# Side-chain changes in a minibinder against a Marchantia dirigent protein

The target is a dirigent protein from Marchantia polymorpha.

Target sequence: MFRMAGMSVQLRACTCLLMVAISISESGAAVDAKKVKKLEFYLHEQFISEPGYPATDVLAASATGNTSTYAFGNLGISEQVIRDGVSNVSTIIGRAPGTFQPNKQERTFALYKLLTLQTKEWNGTLVVFSDWISDAPSNEWTVVGGTGTFRMMRGYAINTKADGSAQTAFITFKWEVFLTPY

Starting binder sequence: DDDDDYYLLYYFFGFANRITNRKPKNTGLSPDELKAFMRREFDEFIKDFDDEDKERLERLYELLMKKLFS

Predicted structure:
Amino acid sequence: MFRMAGMSVQLRACTCLLMVAISISESGAAVDAKKVKKLEFYLHEQFISEPGYPATDVLAASATGNTSTYAFGNLGISEQVIRDGVSNVSTIIGRAPGTFQPNKQERTFALYKLLTLQTKEWNGTLVVFSDWISDAPSNEWTVVGGTGTFRMMRGYAINTKADGSAQTAFITFKWEVFLTPY
Amino acid sequence: DDDDDYYLLYYFFGFANRITNRKPKNTGLSPDELKAFMRREFDEFIKDFDDEDKERLERLYELLMKKLFS
């Protein structure tokens, strides 16, 4: 009788510790999921000016005189338009001024962008940075920080090609930004 | 298409930036002389690309020439 009661108490203690561990894990995951904000928008990069769609990029400097886009020692500047849709007639919701610098790694760039957003919901900026691989299907960006609506936020972003090709002289990137307070 | 088309835009951007930002070397050329110079530079730029990529780059070249000489 007492042996069976003692075993039942020990089993309850083990079960309780397991349930606490599961609850801690679920609570932590649930808190993180509930705190995560997701933004979606589209950056429009134009390589050749077209009527109503000016070019967004310039190669500003070259340390070696080699003006190849991927040449190490070069510096470019950019400012893409941010829209709420993939279409180039979608509503403008911001701008993305930034820089790009070719890395020593093939077809890669260190990219900085200041995502400036203005909507009824958003009034602020996000600073993003990436070791960006031009032929990757997607690239991850670090969210370094933000202002206004995005003050005290951290997170990451993913961009992917949503429209455009060599035949269109533009690329539109889908951006997904995942934010949490620190 | 399996190719990463937008990396071709970055290659072409480098060509276009070289040609348009180096206009001091082209000062004194007639429009026809400038067009011939740009065509030679473009043909050299694309010579090692495959035929499919050359076709894509040719369309981008046509867009650039329309912008510059329209």
């Amino acid at each position: 009788m007492f042996r069976m009661a003692g075993m039942s108490v020990q089993l309850r203690a083990c079960t309780c510790l397991l349930m606490v561990a599961i609850s801690i894990s679920e609570s932590g995951a649930a808190v993180d999921a509930k705190k995560v904000k997701k933004l979606e928008f589209y950056l429009h990069e134009q390589f050749i000016s077209e009527p109503g769609y000016p070019a967004t990029d310039v190669l500003a400097a070259s340390a070696t005189g080699n003006t190849s886009t991927y040449a190490f020692g070069n510096l470019g500047i950019s400012e893409q338009v941010i829209r709420d849709g993939v279409s180039n007639v979608s509503t403008i919701i911001g701008r993305a001024p930034g820089t790009f610098q070719p890395n020593k790694q093939e077809r890669t760039f260190a990219l900085y962008k200041l995502l400036t957003l203005q909507t009824k919901e958003w009034n602020g900026t996000l600073v993003v940075f990436s070791d960006w691989i031009s032929d990757a299907p997607s690239n991850e960006w670090t969210v370094v920080g933000g202002t206004g609506t995005f003050r005290m936020m951290r997170g990451y972003a993913i961009n992917t090609k949503a429209d455009g090709s060599a035949q269109t002289a533009f690329i539109t990137f889908k951006w997904e930004v995942f934010l949490t307070p620190y | 298409d399996d190719d990463d088309d937008y990396y071709l835009l970055y290659y072409f951007f480098g060509f276009a930036n070289r040609i348009t930002n180096r206009k001091p070397k082209n000062t004194g050329l007639s429009p026809d002389e400038l067009k011939a110079f740009m065509r030679r530079e473009f043909d050299e730029f694309i010579k090692d690309f495959d035929d499919e990529d050359k076709e894509r780059l040719e369309r981008l070249y046509e867009l650039l020439m329309k912008k510059l000489f329209s």

All structures and effects on binding described here are computed, and none has been tested by experiment.

## Helix 1 and the N-terminal loop

The variant L9P/F13L/K67S is a better predicted binder than the starting design. In helix 1, P9 keeps the leucine's contacts with target F47 and A166 but gives up S165, A169 and I171, while L13 retains target D57 and F100 from the phenylalanine's wider footprint. In helix 3, S67 forms a hydrogen bond to the backbone of target S49, which the lysine only grazed. Smaller side chains may let the binder seat differently, since its Y10 now reaches target F109, but no change is isolated. This variant becomes the incumbent.

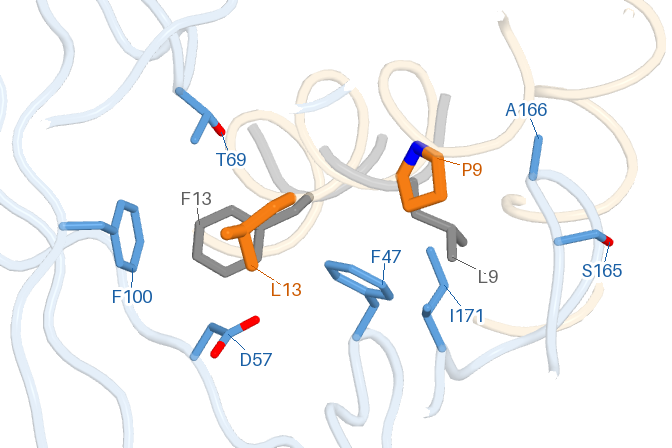
F13L and L9P near target F47, D57, F100 and A166; in close-ups, old side chains are gray, new ones orange and target residues blue. Dashes in these pictures mark polar contacts in a single prediction; the description keeps to bonds found in a majority of the models.

Y6D/N17Q ranks far worse than the incumbent and yields no reliable model of the complex. Binder Y6, in the N-terminal loop, lies against target S134, D135, K161 and I171 and hydrogen-bonds to the A136 backbone. Aspartate would remove the ring and bring a negative charge near D135. N17 hydrogen-bonds to the backbone of target L59, so either change could contribute.

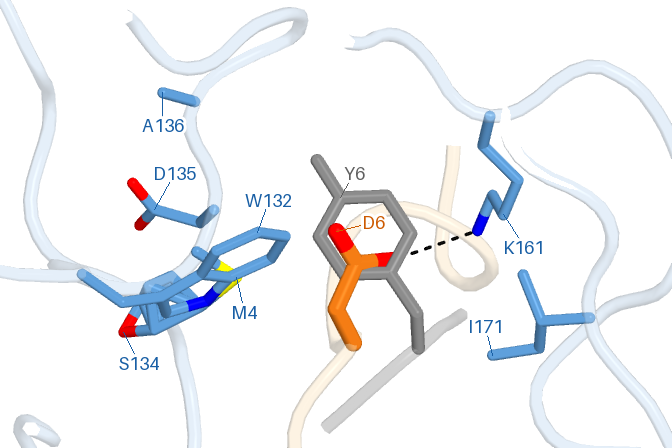
Y6D with target S134, D135, K161 and I171.

D3S/Y11A/R56V is predicted to be deleterious. In helix 1, A11 still touches target Y70 but offers much less surface than tyrosine. V56 in helix 3 meets target A166 where arginine met Q167, and S3 in the loop brushes D135. Binder D4 gains a salt bridge to target R107, yet Y7 loses target D135 and Y10 loses F109 and S134. Looser seating of these tyrosines may explain the decline.

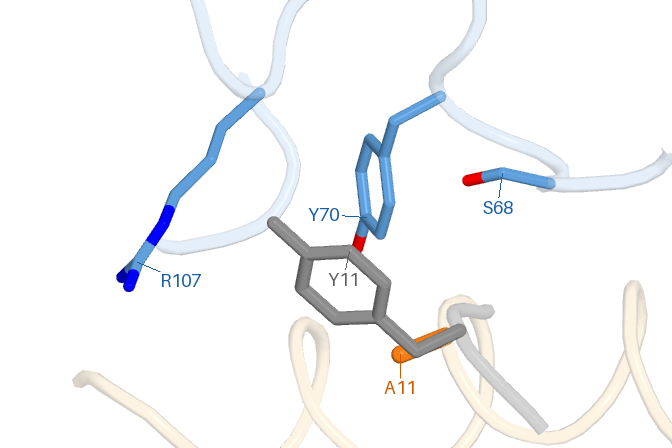
Y11A with target S68, Y70 and R107.

Y11A/R59K is a much poorer predicted binder, and its position on the target is uncertain. Lysine keeps the positive charge of binder R59, which rests against target Q167, whereas alanine strips away the ring beside target Y70. Y11A is shared with the previous variant, making it the likelier cause.

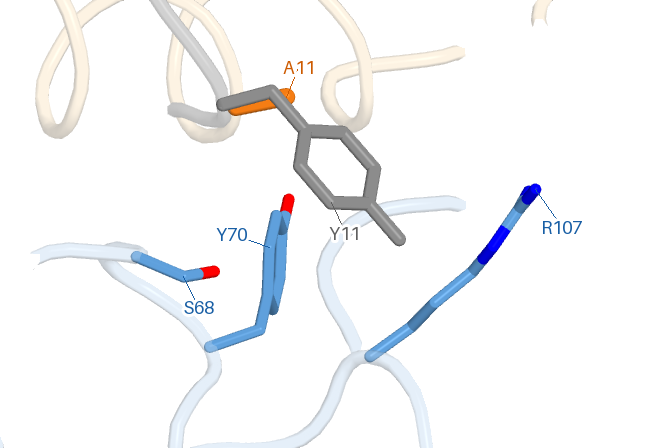
Y11A beside target Y70, with S68 and R107 also drawn.

## The contacts with target T67, Y70 and R107

R18E alone ranks worse and leaves the binding mode unresolved. Binder R18, in helix 1, lies against target T67. Glutamate shortens the side chain and reverses its charge, but a contact with a neutral threonine does not readily explain the result.

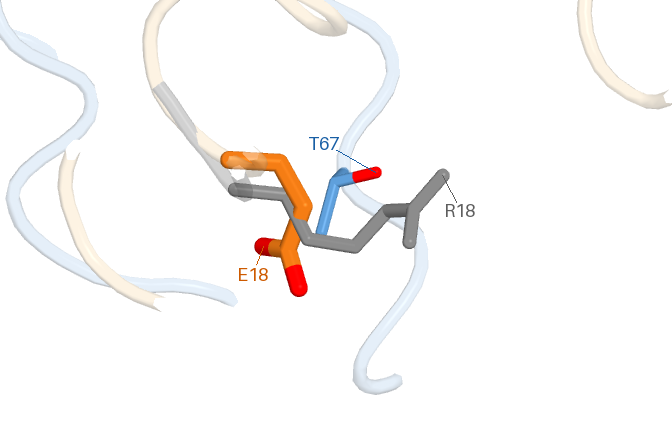
R18E next to target T67.

Y7F/N17Q is predicted to diminish binding sharply, with no dependable placement of the binder. Y7, in helix 1, sits against target R107 and D135, and its backbone hydrogen-bonds to target Y70. Phenylalanine removes the hydroxyl from this polar setting, while glutamine lengthens the amide side chain beside target L59. This pairing cannot separate the two effects.

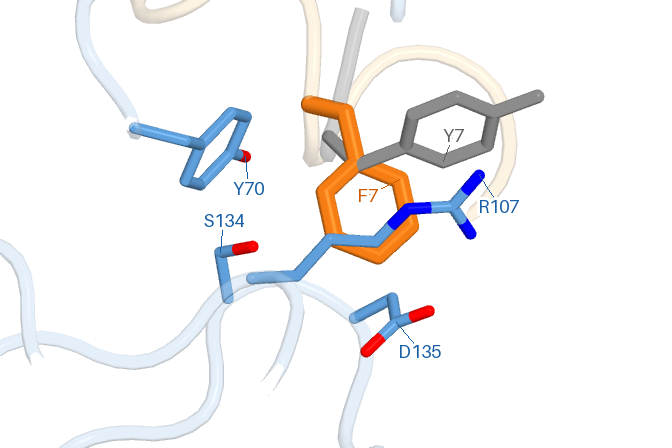
Y7F near target Y70, R107 and D135, with the variant superposed on the incumbent's pose.

Y7F by itself is computed to be strongly unfavorable, again without a trustworthy complex. Losing the hydroxyl is therefore enough, and N17Q is not needed to explain the previous result. Phenylalanine could still make the backbone hydrogen bond, so the likely requirement is a polar tip on the ring near the charged target residues R107 and D135.

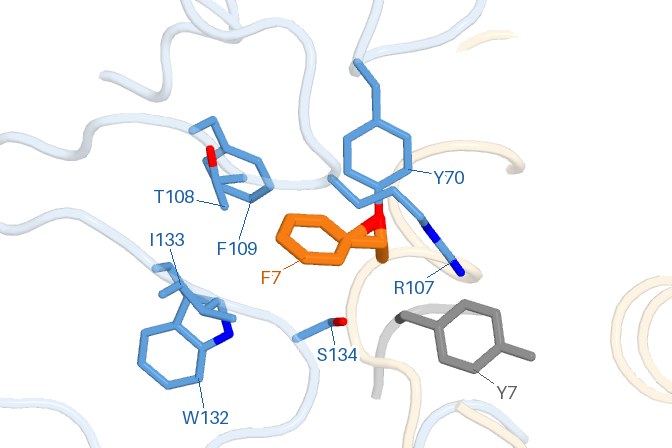
Y7F among target Y70, R107, F109 and W132.

Y7F/L63K also ranks far worse and cannot be docked with confidence. Binder L63, in helix 3, covers target T168 and A169, and lysine would put a charge against these small, uncharged residues. Because Y7F already has a large effect alone, little can be concluded about position 63.

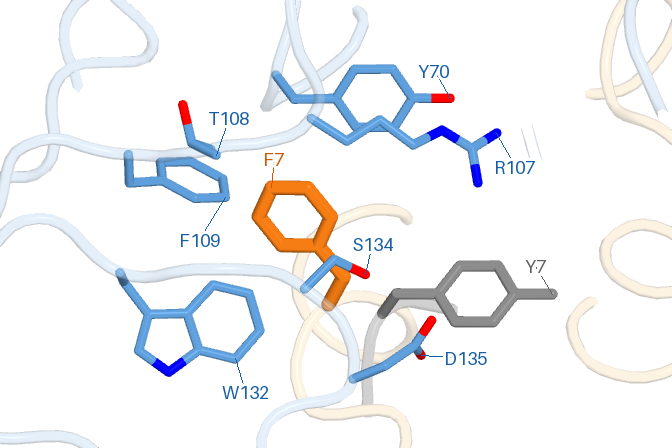
Y7F with target Y70, R107, S134 and D135.

## The faces toward target F47, L59 and Q167

D1S/A16R/N17Q/R59K is predicted to boost binding. In helix 1, R16 reaches just far enough to touch target F47, where alanine made no lasting contact. Q17 gives up the hydrogen bond to the target L59 backbone but spans both L59 and T67. K59 stays against target Q167, and position 1 remains unengaged. The longer side chains at 16 and 17 may extend the interface, though neither is tested alone. N17Q and R59K are evidently tolerated here, adding to the suspicion on Y6D and Y11A. All four changes pass into the new incumbent.

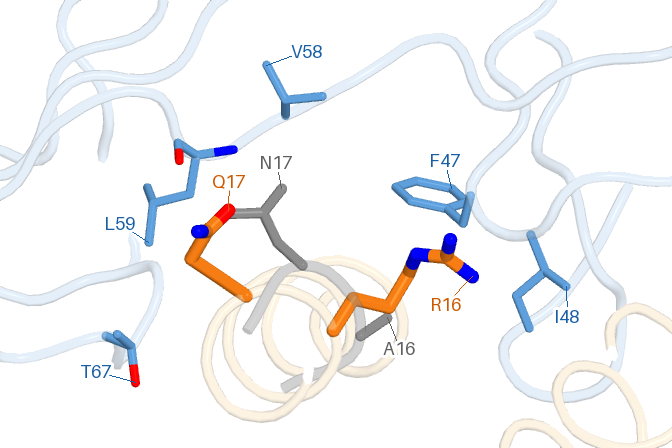
N17Q and A16R near target F47, I48, L59 and T67.

Y6H/Y10F/R16A is predicted to be highly deleterious, and no credible binding mode emerges. Binder Y10 is surrounded by target F47, Y70, F109, W132 and S134 and hydrogen-bonds to E45. Phenylalanine keeps the ring but cannot make that side-chain bond, a plausible cause of the loss. However, H6 also shrinks the ring beside target K161 and I171, and A16 removes the slight contact with F47.

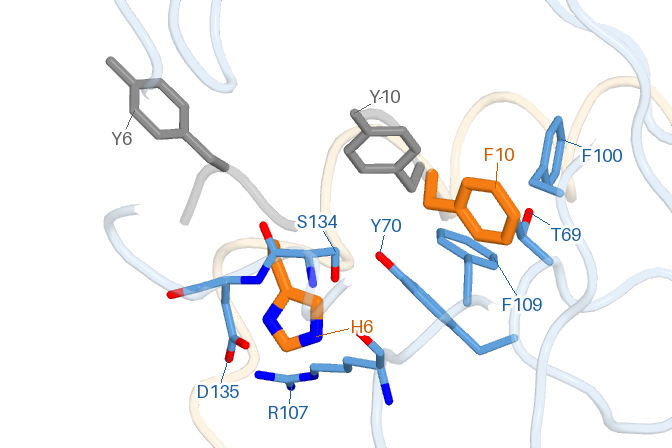
Y10F and Y6H near target Y70, F109, S134 and D135, with the variant overlaid on the incumbent's pose.

R56V alone is a better predicted binder. The arginine in helix 3 only skims target A166 and Q167, whereas valine rests against both. Binder L63 gains target I48, while L8 and L60 lose A166. A compact nonpolar side chain appears to suit this target loop better than a long, charged one. The earlier decline with D3S/Y11A/R56V thus probably came from the other changes. V56 joins the incumbent.

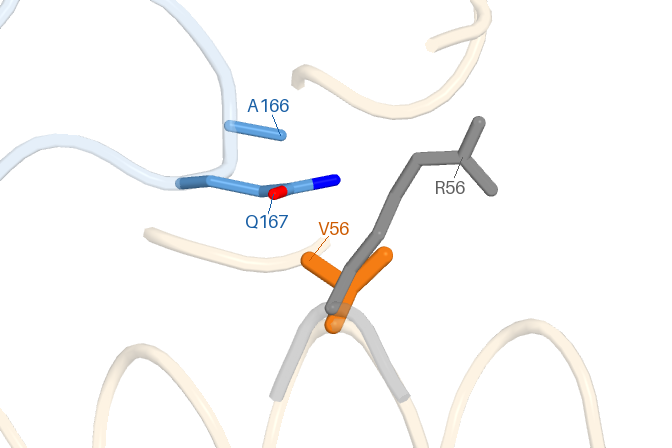
R56V against target A166 and Q167.

## The middle of helix 1 and its flanking contacts

G14W ranks far worse. Binder G14 brings helix 1 close enough for a backbone hydrogen bond to target T69. Tryptophan touches target L59, T67 and N74, but that bond disappears, as do those from binder Y6 to target G164 and from Y7 to target Y70. Binder D5 gains a salt bridge to target R107 but also approaches the like-charged D135. The bulky ring seems to shift the helix, at a cost the new contacts do not repay.

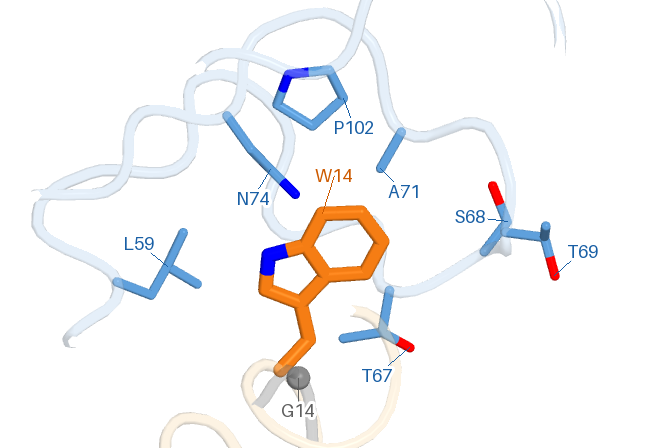
G14W among target L59, T67, T69 and N74.

Y6T/L13R is computed to be very unfavorable, leaving the binder without a well-defined position. Threonine is probably too short to replace Y6, which now lies along target K161, S165 and I171 and hydrogen-bonds to the G164 backbone. Arginine introduces a long, charged chain where L13 meets target F47, D57 and F100. It might pair with D57, but the aromatic neighbors seem better suited to leucine.

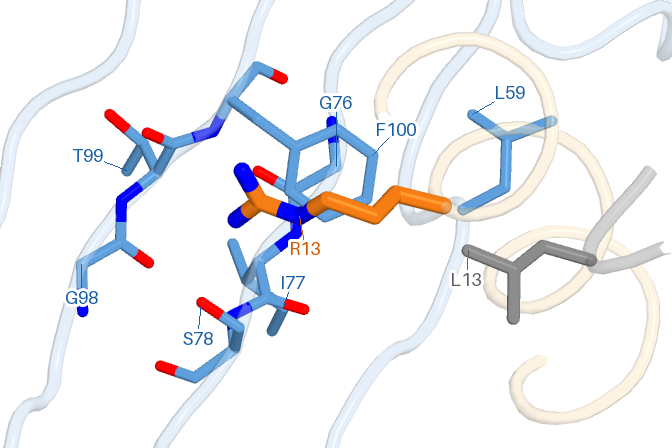
L13R near target L59, S78 and F100, with the variant placed on the incumbent's pose.

G14A/N21S is a far poorer predicted binder, with no reliable docked structure. Binder N21, in helix 1, makes only marginal contact with target T67, so suspicion falls on position 14. Together with G14W, this suggests that even a methyl group may crowd the close approach to target T69, although G14A is not isolated.

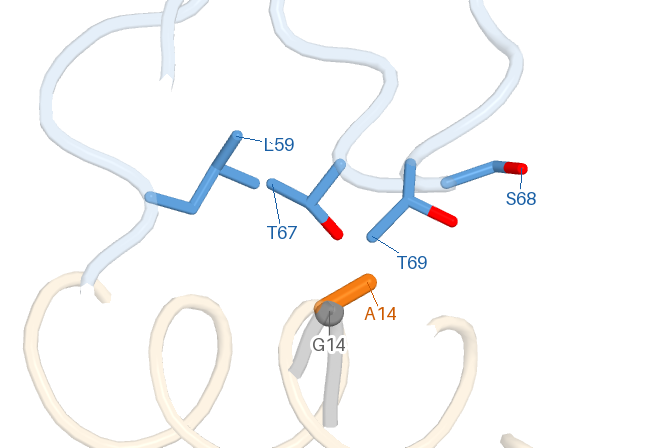
G14A with target L59, T67, S68 and T69.

## Helix 3 and the nonpolar side chains of helix 1

D4V/V56Y/K59Q is predicted to diminish binding greatly, and the modeled complex is uncertain. Tyrosine may be too large for the place V56 occupies against target A166 and Q167. Glutamine removes the charge of binder K59 and could disturb its hydrogen bond to Q167. D4, in the loop, has only glancing contact with target D135, and the separate effects remain unknown.

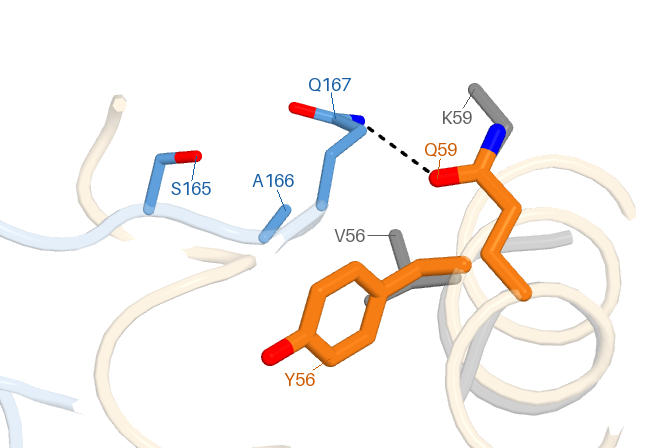
V56Y and K59Q beside target S165, A166 and Q167.

Y11D/L13I ranks far below the incumbent and gives no convincing bound arrangement. Aspartate replaces the ring against target Y70 with a small, charged group, in keeping with the poor showing of both Y11A variants. Isoleucine stays nonpolar but branches nearer the backbone, which may fit the helix or target F47 and F100 less well than leucine does.

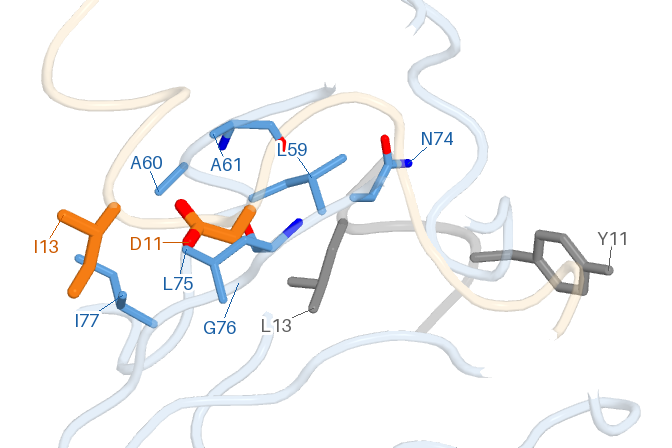
L13I and Y11D with target L59, N74 and I77, the variant superposed on the incumbent's pose.

Y6N/Y11S/L13K/V56L is predicted to be severely deleterious, and the binder finds no clear site. Small polar residues replace the tyrosines facing target K161 and I171 (position 6) and Y70 (position 11). Lysine brings charge toward target F47 and F100, and leucine adds bulk beside A166. The result fits earlier losses involving these positions but singles out none of them.

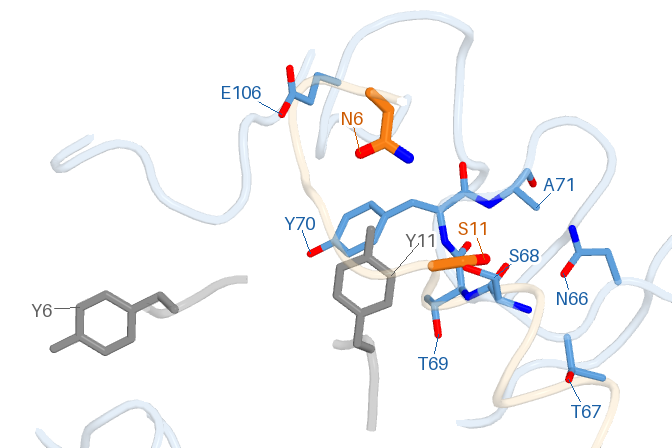
Y6N and Y11S with target S68, T69 and Y70, the variant overlaid on the incumbent's pose.

F12M/T27P is predicted to be beneficial. Binder F12, in helix 1, lies against target I48, whereas M12 makes no persistent contact, and binder L60 and L63 lose I48 too. Position 27, in a loop, does not engage the target as either residue. Proline might stiffen that loop, but the contacts do not explain the gain. Both changes are kept.

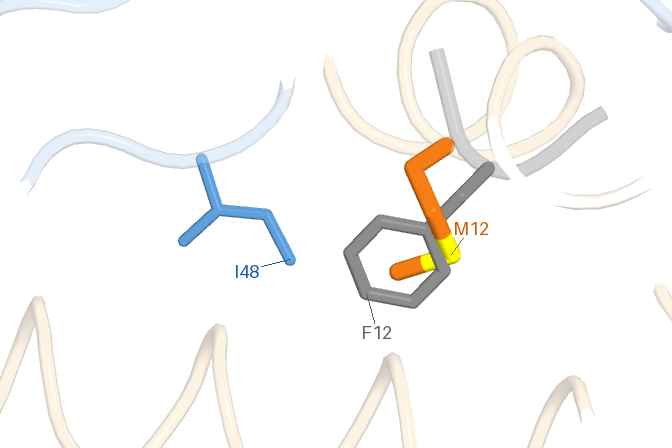
F12M next to target I48.

## The complete interface

The best design overall carries L9P/F13L/K67S, D1S/A16R/N17Q/R59K, R56V and F12M/T27P. It is a far better predicted binder than the start, and its interface is modeled with confidence.

Final binder sequence: SDDDDYYLPYYMLGFRQRITNRKPKNPGLSPDELKAFMRREFDEFIKDFDDEDKEVLEKLYELLMKSLFS

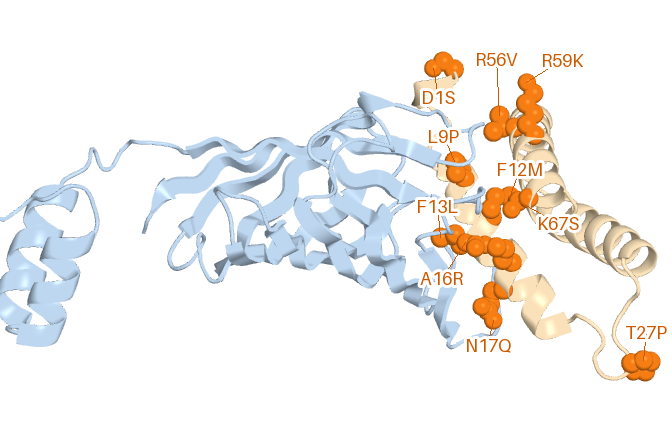
The final complex, with the target pale blue, the binder pale orange and side chains that differ from the start as orange spheres.

The predictions favor a cluster of binder tyrosines. Y7 has the clearest support, apparently needing its hydroxyl, and in the final model it hydrogen-bonds to target R107. Y10 sits among target F47, Y70, F109 and W132 and hydrogen-bonds to E45. Y6 covers target K161 and I171, and Y11 rests on Y70. Every variant replacing one of these ranks worse, though only Y7 is changed alone.

Further along helix 1, the models favor glycine at 14 against target T69 and leucine at 13 against D57 and F100. They accommodate P9 beside target F47 and A166, R16 hydrogen-bonded to the backbones of F47 and D57, and Q17 across L59 and T67. In helix 3 they favor a compact valine at 56 against target A166 and Q167. Around it, binder K59 and L60 meet Q167, L63 covers T168 and A169, L64 meets I48, and S67 hydrogen-bonds to the S49 backbone.

The predictions argue against phenylalanine at 7, bulk at 14 and glutamate at 18. On the less direct evidence of combined changes, they also disfavor small replacements for the tyrosines, positive charge at 13 and a large ring at 56.